# Designing a minibinder against a Frankiaceae anti-sigma factor antagonist

A phenylalanine projected from one helix of the target, a Frankiaceae anti-sigma factor antagonist, with a cluster of arginines on one side and a stretch of leucines and valines on the other. The starting binder, 63 residues long, laid two helices and their connecting loop across this surface.

Target sequence, possibly one domain of the protein: MYPSVRVEVSGRQAVVVRPIGDVDYSSLEPLREALLDARIAGVRDIVVDLAEVSFMDSQGLAVILFAHQRQRSVGGRLILRSPSEEIARLLCVTNVAHVIDVESGNSQRDPAAPRAGGEAPRRSQWRG

Starting binder: MTEEEKKLYEKFMEDWQKLLDFLMNADFEDEDEAYEKMAELMDETFDSLMRYLKFKEKLKEKQ

A model of the two together, with the target as the first chain:
């Protein structure tokens, strides 16, 4: 298993799906598969935790919107959680935040200071 | 508040509305086909959004 997405069971009918790093045309498949697996398993509620997402393009957003609509069609829901400032801005300018519920980074209640994880921030640029 | 800026934003909003209409009316009987169409509409919406944002950046450079 390539560890670009982590999945965590939360209760009986809920999961947290946590993509890591880039979610773009070249790297979105593990996320798409995790969301598909949750649907097949009959999961009703999905939280997509964006705390470790450094970049997202149109195709990454498409995967998330599609999964959101899929969950709605079976009476469930999908929400986004803990986007970075850059990702939150992306969700706002694209209007995705008007379609999918977004929980702030306060979902952890009292998050520790940003960890010195050793990861350099990815340069996030829009390409026209 | 230029007319050109408004036109670009309205084009983005048109494309976004087409995307939302597809999502609200999608039939998930063929998930691969629905996903492919969704991805196409998202790309079109991004293209119009990027044109709008690039125009706004040029305005800031002039000033």
């Amino acid at each position: 298993m390539y560890p670009s997405v982590r999945v965590e069971v939360s209760g009986r009918q809920a999961v947290v799906v946590r993509p890591i790093g880039d979610v773009d045309y070249s790297s979105l498949e593990p996320l798409r598969e995790a969301l598909l697996d949750a649907r097949i398993a009959g999961v009703r509620d999905i939280v997509v935790d964006l705390a470790e997402v450094s970049f997202m393009d149109s195709q990454g957003l498409a995967v998330i919107l599609f999964a959101h609509q899929r969950q709605r069609s079976v009476g469930g829901r999908l929400i986004l959680r803990s986007p970075s400032e850059e990702i939150a801005r992306l969700l706002c300018v694209t209007n995705v935040a008007h379609v999918i519920d977004v929980e702030s980074g306060n979902s952890q209640r009292d998050p520790a200071a940003p960890r010195a994880g050793g990861e350099a921030p990815r340069r996030s640029q829009w390409r026209g | 508040m230029t007319e050109e800026e408004k036109k670009l934003y309205e084009k983005f909003m048109e494309d976004w509305q087409k995307l939302l209409d597809f999502l609200m009316n999608a039939d998930f009987e063929d998930e691969d086909e629905a996903y492919e169409k969704m991805a196409e509409l998202m790309d079109e919406t991004f293209d119009s959004l990027m044109r709008y944002l690039k125009f706004k950046e040029k305005l800031k450079e002039k000033q």

All structures and outcomes here were computed, and none was confirmed by experiment. Each mutant was made from the best design so far, called the parent, and compared with it.

## The loop and the second helix

When we introduced F28S and L53Y, what we saw was tighter predicted binding. In the binder's loop, F28 had rested against target F66, Q69, R70 and S73, whereas serine only grazed R70. On the second helix, L53 had lacked a steady partner, and tyrosine reached target V93. That new contact may have outweighed the lost ones, but neither mutation was tested alone. Both were carried forward.

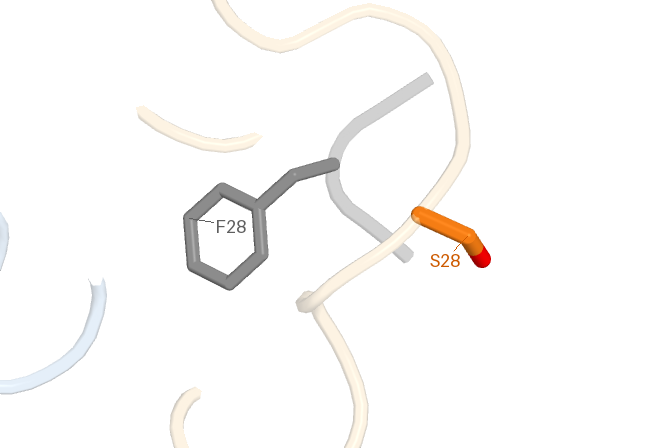
F28S, with the old binder laid onto the new pose and no target residue near enough to draw; close-ups show old side chains in gray, new ones in orange and target residues in blue. The close-ups each come from a single predicted structure, whose polar contacts are dashed; the text counts only contacts that most of the models share.

When E31L was modeled, the complex was destabilized. Near the start of the binder's second helix, E31 had formed salt bridges with target R39 and R70. Leucine lay against target F66 and R70 but could not pair with a positive charge, and binder Y53 also lost touch with target V93. The added nonpolar contact apparently did not repay the lost charge pairing, so E31 stayed.

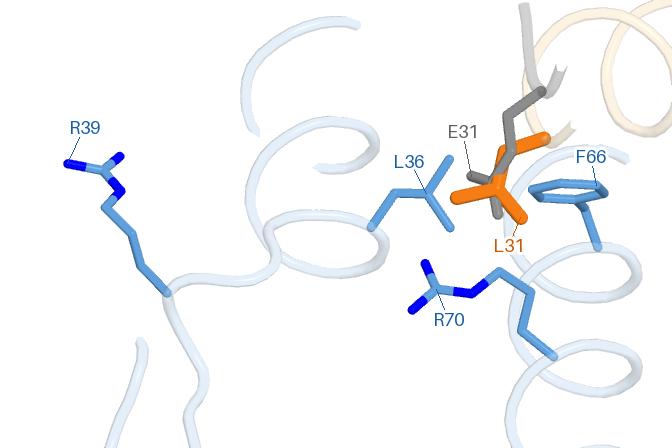
E31L beside target L36, R39, F66 and R70.

With A39T, predicted binding came out weaker than for the parent. Binder A39, on the second helix, had made a backbone hydrogen bond to target Q59, and threonine simply leaned against that residue. A side chain branched close to the backbone may have disturbed the bond's geometry, and it is also less suited to a helix. Alanine was retained.

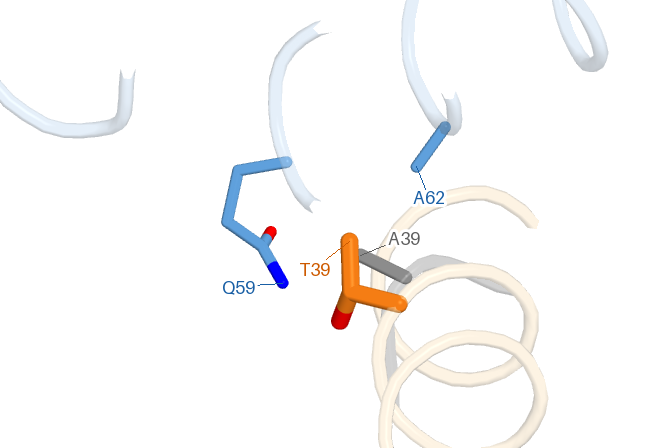
A39T with target Q59 and A62.

The binder with A34E, Y35F and M42L, all on the second helix, was predicted to underperform the parent by a wide margin. E34 kept its contact with target F66 and added a salt bridge to R70, while F35 kept the tyrosine's partners, target R32, V63 and F66, and added A62. However, L42 no longer reached target S58. Binder W16 also left target L65, and binder D43 lost its hydrogen bond to target Q59. The drop could not be assigned to any one mutation, and all were discarded.

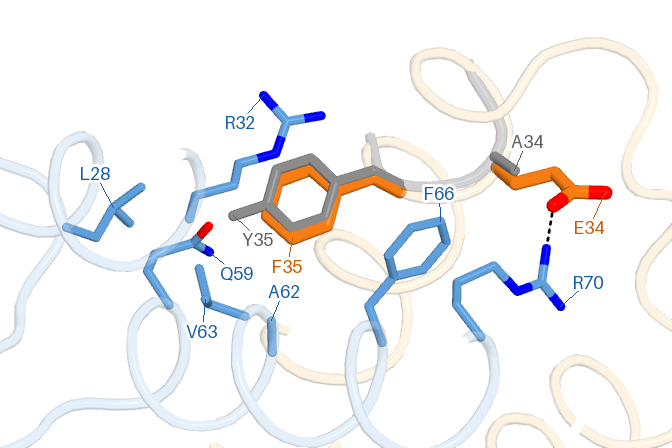
Y35F and A34E among target R32, A62, V63, F66 and R70.

## The first helix and the surface around target F66

When we introduced M24Y, we saw much tighter predicted binding. Near the end of the binder's first helix, methionine had only brushed target R72, and tyrosine settled against it, as aromatic rings often do with arginine. Nearby, binder L19 met target L65, binder L23 met target H68, and binder F22 gained a backbone hydrogen bond to target Q69. Better seating of this helix probably outweighed the loss of the links from binder W16 to target L65 and from binder D43 to target Q59. This mutant became the parent.

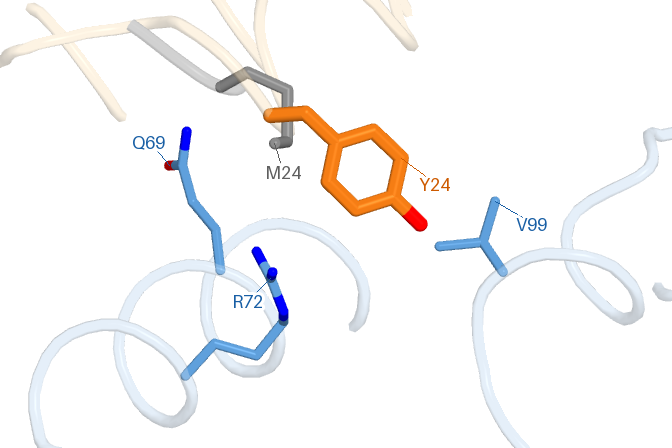
M24Y alongside target Q69, R72 and V99.

When E31W, A39I and D43H were modeled together, the complex was strongly destabilized. Tryptophan lay against target F66, Q69 and R70 in place of the salt bridges to R39 and R70. Isoleucine gave up the backbone hydrogen bond to target Q59, and histidine gave up the hydrogen bond to target S58. The binder shifted, and the first-helix contacts gained around Y24 disappeared. These polar links may jointly have held the binder in register. The parent was kept.

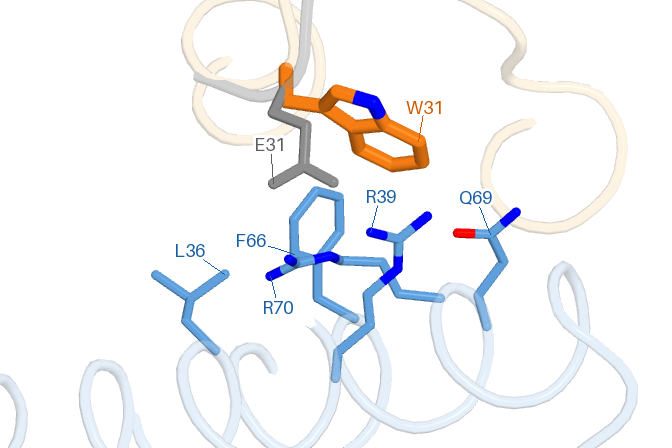
E31W with target L36, R39, F66, Q69 and R70.

With D32Y and Y35K, predicted binding came out far weaker than for the parent, and both were dropped. Binder D32 had formed a salt bridge with target R32, and binder Y35 had covered target R32, V63 and F66. The mutant could not be placed reliably, so its contacts were unknown. Removing an acid and adding a lysine beside an arginine plausibly turned attraction into repulsion.

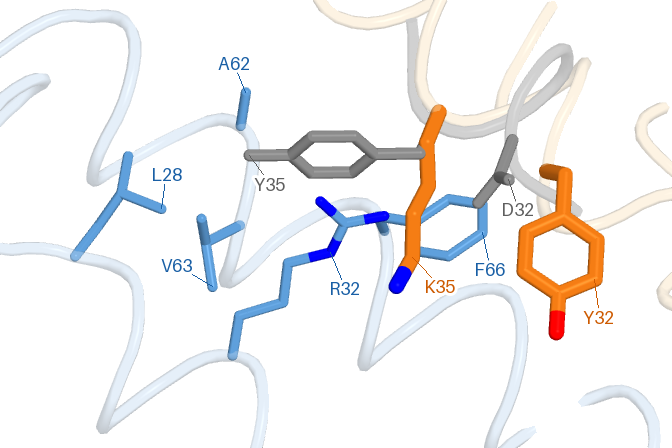
Y35K and D32Y, laid onto the earlier design's pose, near target R32, V63 and F66.

The binder with L20Y and Y35W roughly matched the parent in predicted binding. On the first helix, Y20 made fuller contact with target V99 than leucine had. W35 preserved the contacts with target R32, V63 and F66 and extended to A62. The site seemed to have room for a larger ring, but the extra contact brought no clear benefit, and neither mutation was kept.

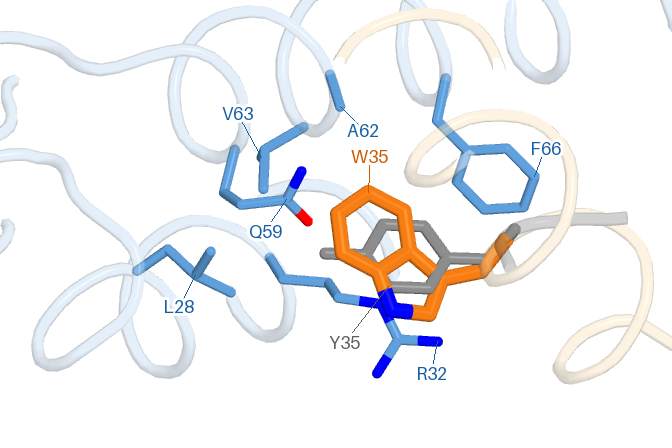
Y35W among target R32, A62, V63 and F66.

When we introduced F12Y and Y35N, the result was much looser predicted binding. On the first helix, position 12 traded contact with target T94 for a hydrogen bond to N95. The small, polar N35 still touched target F66 but no longer reached R32 or V63, and binder L19, F22 and L23 lost contacts too. Given the tolerance of tryptophan at 35, losing the ring was a plausible cause, though F12Y may have contributed. The parent stood.

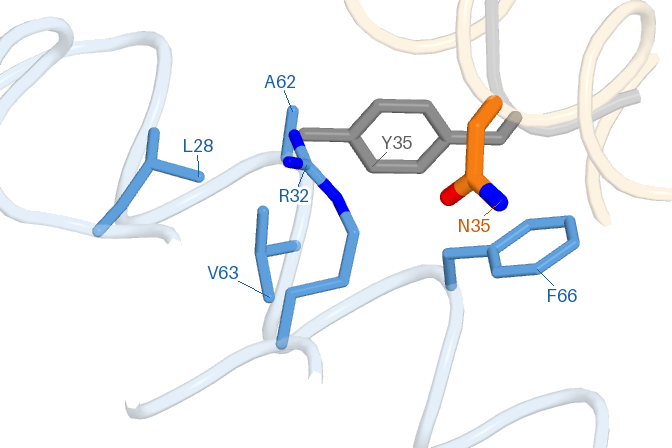
Y35N with target L28, R32, A62, V63 and F66.

When L20M was modeled, the complex was destabilized. Methionine engaged target V99, which leucine had only skimmed, but binder L23 lost its own contact with V99 and binder L19 came away from target L65. The local gain seemed to come at the neighbors' expense, so L20 remained.

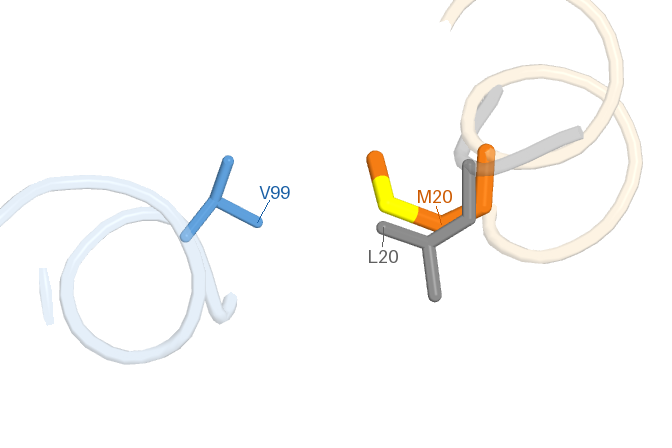
L20M next to target V99.

## The rim at target Q69 and the nonpolar patch

With A26K, computed binding came out weaker than for the parent. The loop alanine had lightly touched target Q69, and lysine found no lasting partner. Binder F22 and L23 lost their backbone hydrogen bonds to target Q69, and L23 also left target H68. A positive charge may have been unwelcome near target R70 and R72, although no direct contact showed this. The mutation was discarded.

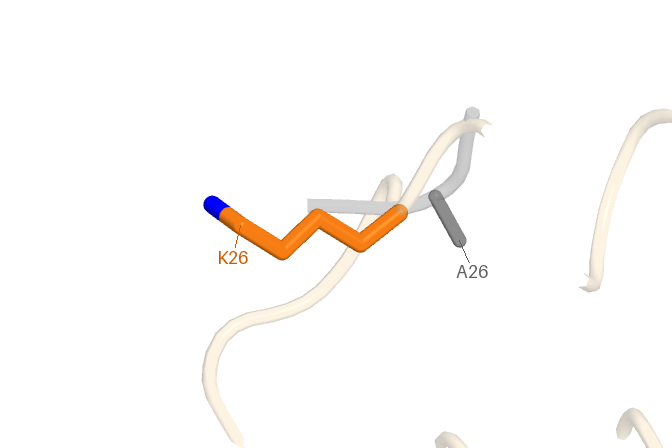
A26K, with the old binder laid onto the new pose and no target residue close enough to draw.

The binder with A34W and F46H was predicted to fall far short of the parent. On the second helix, A34 had sat against target F66, and F46 against target S58, L61, L90 and T94. No dependable binding arrangement emerged for the mutant. Tryptophan may have crowded target F66, or the more polar histidine may have suited the leucines poorly. Neither was carried forward.

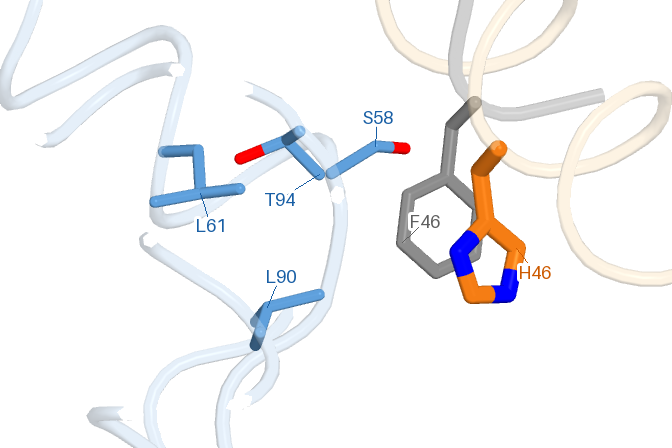
F46H with target S58, L61, L90 and T94.

When we introduced W16Y, F22A and Y24L along the first helix, we saw much looser predicted binding. W16 had spanned target N95, V96 and V99, whereas tyrosine engaged only N95, with a hydrogen bond to its backbone. A22 lost the backbone hydrogen bond to target Q69, and L24 lost contact with target R72. Shrinking these aromatic side chains together probably loosened the helix's hold, and the parent was retained.

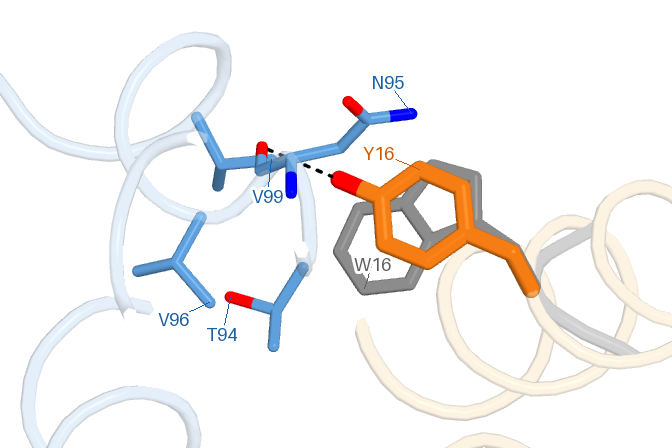
W16Y, with the old binder laid onto the new pose, beside target T94, N95, V96 and V99.

When L23Y, A26I and L49A were modeled, the complex was stabilized. Y23 kept leucine's contacts with target Q69 and V99 and its backbone hydrogen bond to Q69, while reaching L65 and hydrogen bonding to H68. In the loop, I26 nestled against target F66 and Q69. On the second helix, A49 retained only a trace of leucine's contact with target V93 and T94. The gains around the loop seemed the likeliest explanation, but no mutant separated the effects. All three entered the new parent.

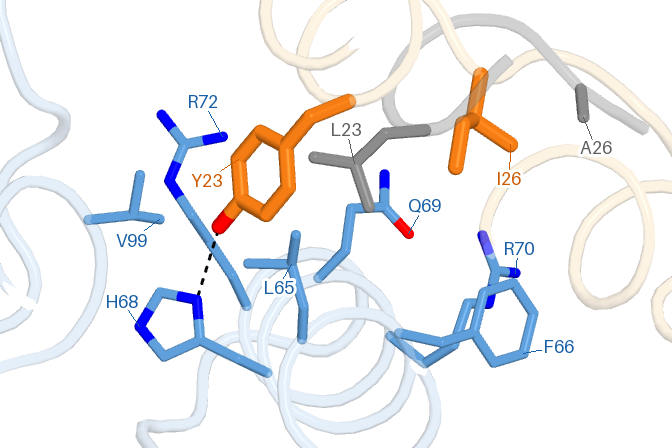
L23Y and A26I among target L65, F66, H68, Q69 and V99.

## The target's tail and the edge around V93

With Y24D and M50G, predicted binding came out about equal to the parent's. In this parent, binder Y24 lay against A120 in the target's tail, and aspartate instead formed a salt bridge with target R123. On the second helix, glycine removed methionine's contact with target V93. Either a gain offset a loss or both changes mattered little, so the earlier benefit of Y24 did not make it irreplaceable. The parent was unchanged.

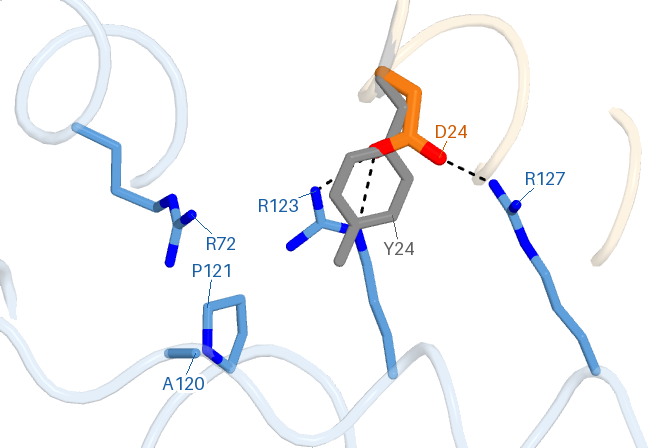
Y24D near target R72, A120, P121, R123 and R127.

The binder with L19V and Y53V was predicted to perform about as well as the parent. The shorter V19 kept only slight contact with target L65, while V53 still met target V93. Binder M42 regained contact with target L65 and left S58 and V96, perhaps compensating for the smaller residue at 19. Neither mutation was adopted.

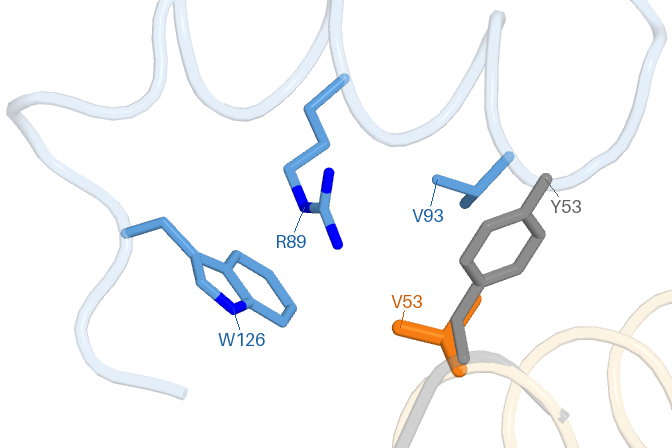
Y53V with target R89, V93 and W126.

When we introduced L20I, predicted binding held about steady. Binder L20 had rested on W126 in the target's tail, and isoleucine instead grazed target V99. The tail contact therefore appeared to contribute little, and leucine stayed.

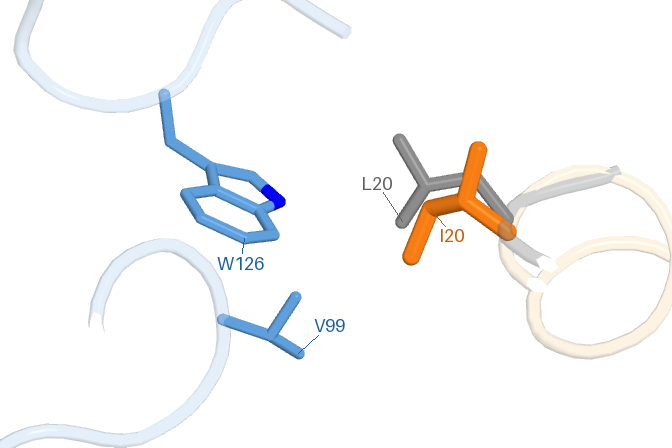
L20I beside target V99 and W126.

When F12Y and A39I were modeled, the complex was destabilized. F12 had lain against target T94 and N95, while tyrosine hydrogen bonded to N95 and the backbone of V93. I39 touched target Q59 and A62 but lost the backbone hydrogen bond to Q59. That echoed A39T, though the tyrosine hydroxyl may also have cost more to remove from water than its bonds returned. Both mutations were discarded.

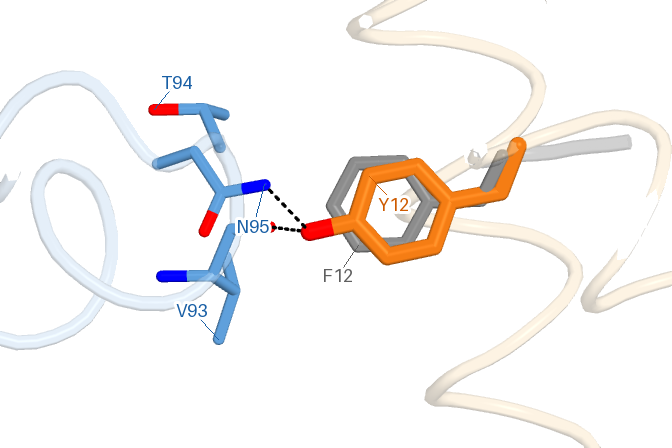
F12Y with target V93, T94 and N95.

## The whole interface

The best design carried M24Y, the pair F28S and L53Y, and the trio L23Y, A26I and L49A. It was predicted to bind far better than the starting binder, with a confidently modeled interface.

Final binder: MTEEEKKLYEKFMEDWQKLLDFYYNIDSEDEDEAYEKMAELMDETFDSAMRYYKFKEKLKEKQ

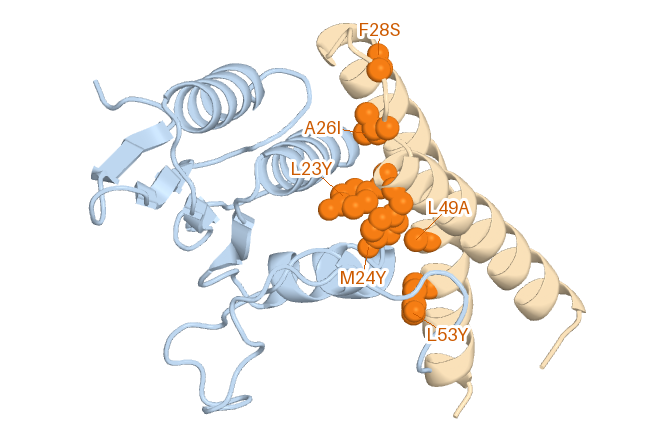
The final complex, with the target in pale blue, the binder in pale orange and side chains that differ from the start as orange spheres.

The predictions favored a binder with a nonpolar, largely aromatic core. F12 and W16 met the region around target N95, M38 and M42 lay along the target helix bearing F66, and F46 covered target L61 and L90. Binder position 35 appeared to need a ring, with tyrosine or tryptophan acceptable and phenylalanine seen only in a much weaker modeled triple mutant. Most of this evidence came from contacts and combined mutations, so individual assignments remained tentative.

Around target H68, Q69 and R72, the predictions favored tyrosines at binder positions 23 and 24 and isoleucine at 26. Only Y24 showed its benefit alone, and aspartate was later tolerated there alongside M50G. They also favored acids at binder 31 and 32 facing the target's arginines, a small alanine at 39 beside target Q59, and D43 bonded to target S58. Binder positions 19, 49, 50 and 53 accepted smaller residues in the combinations tried, while 20 accepted isoleucine but not methionine.

The changes to avoid, by these predictions, were removing those acids, placing lysine near the arginines, enlarging binder positions 34 or 39, and making the core aromatics smaller or more polar. An added contact often failed to help when it displaced an existing salt bridge or backbone hydrogen bond.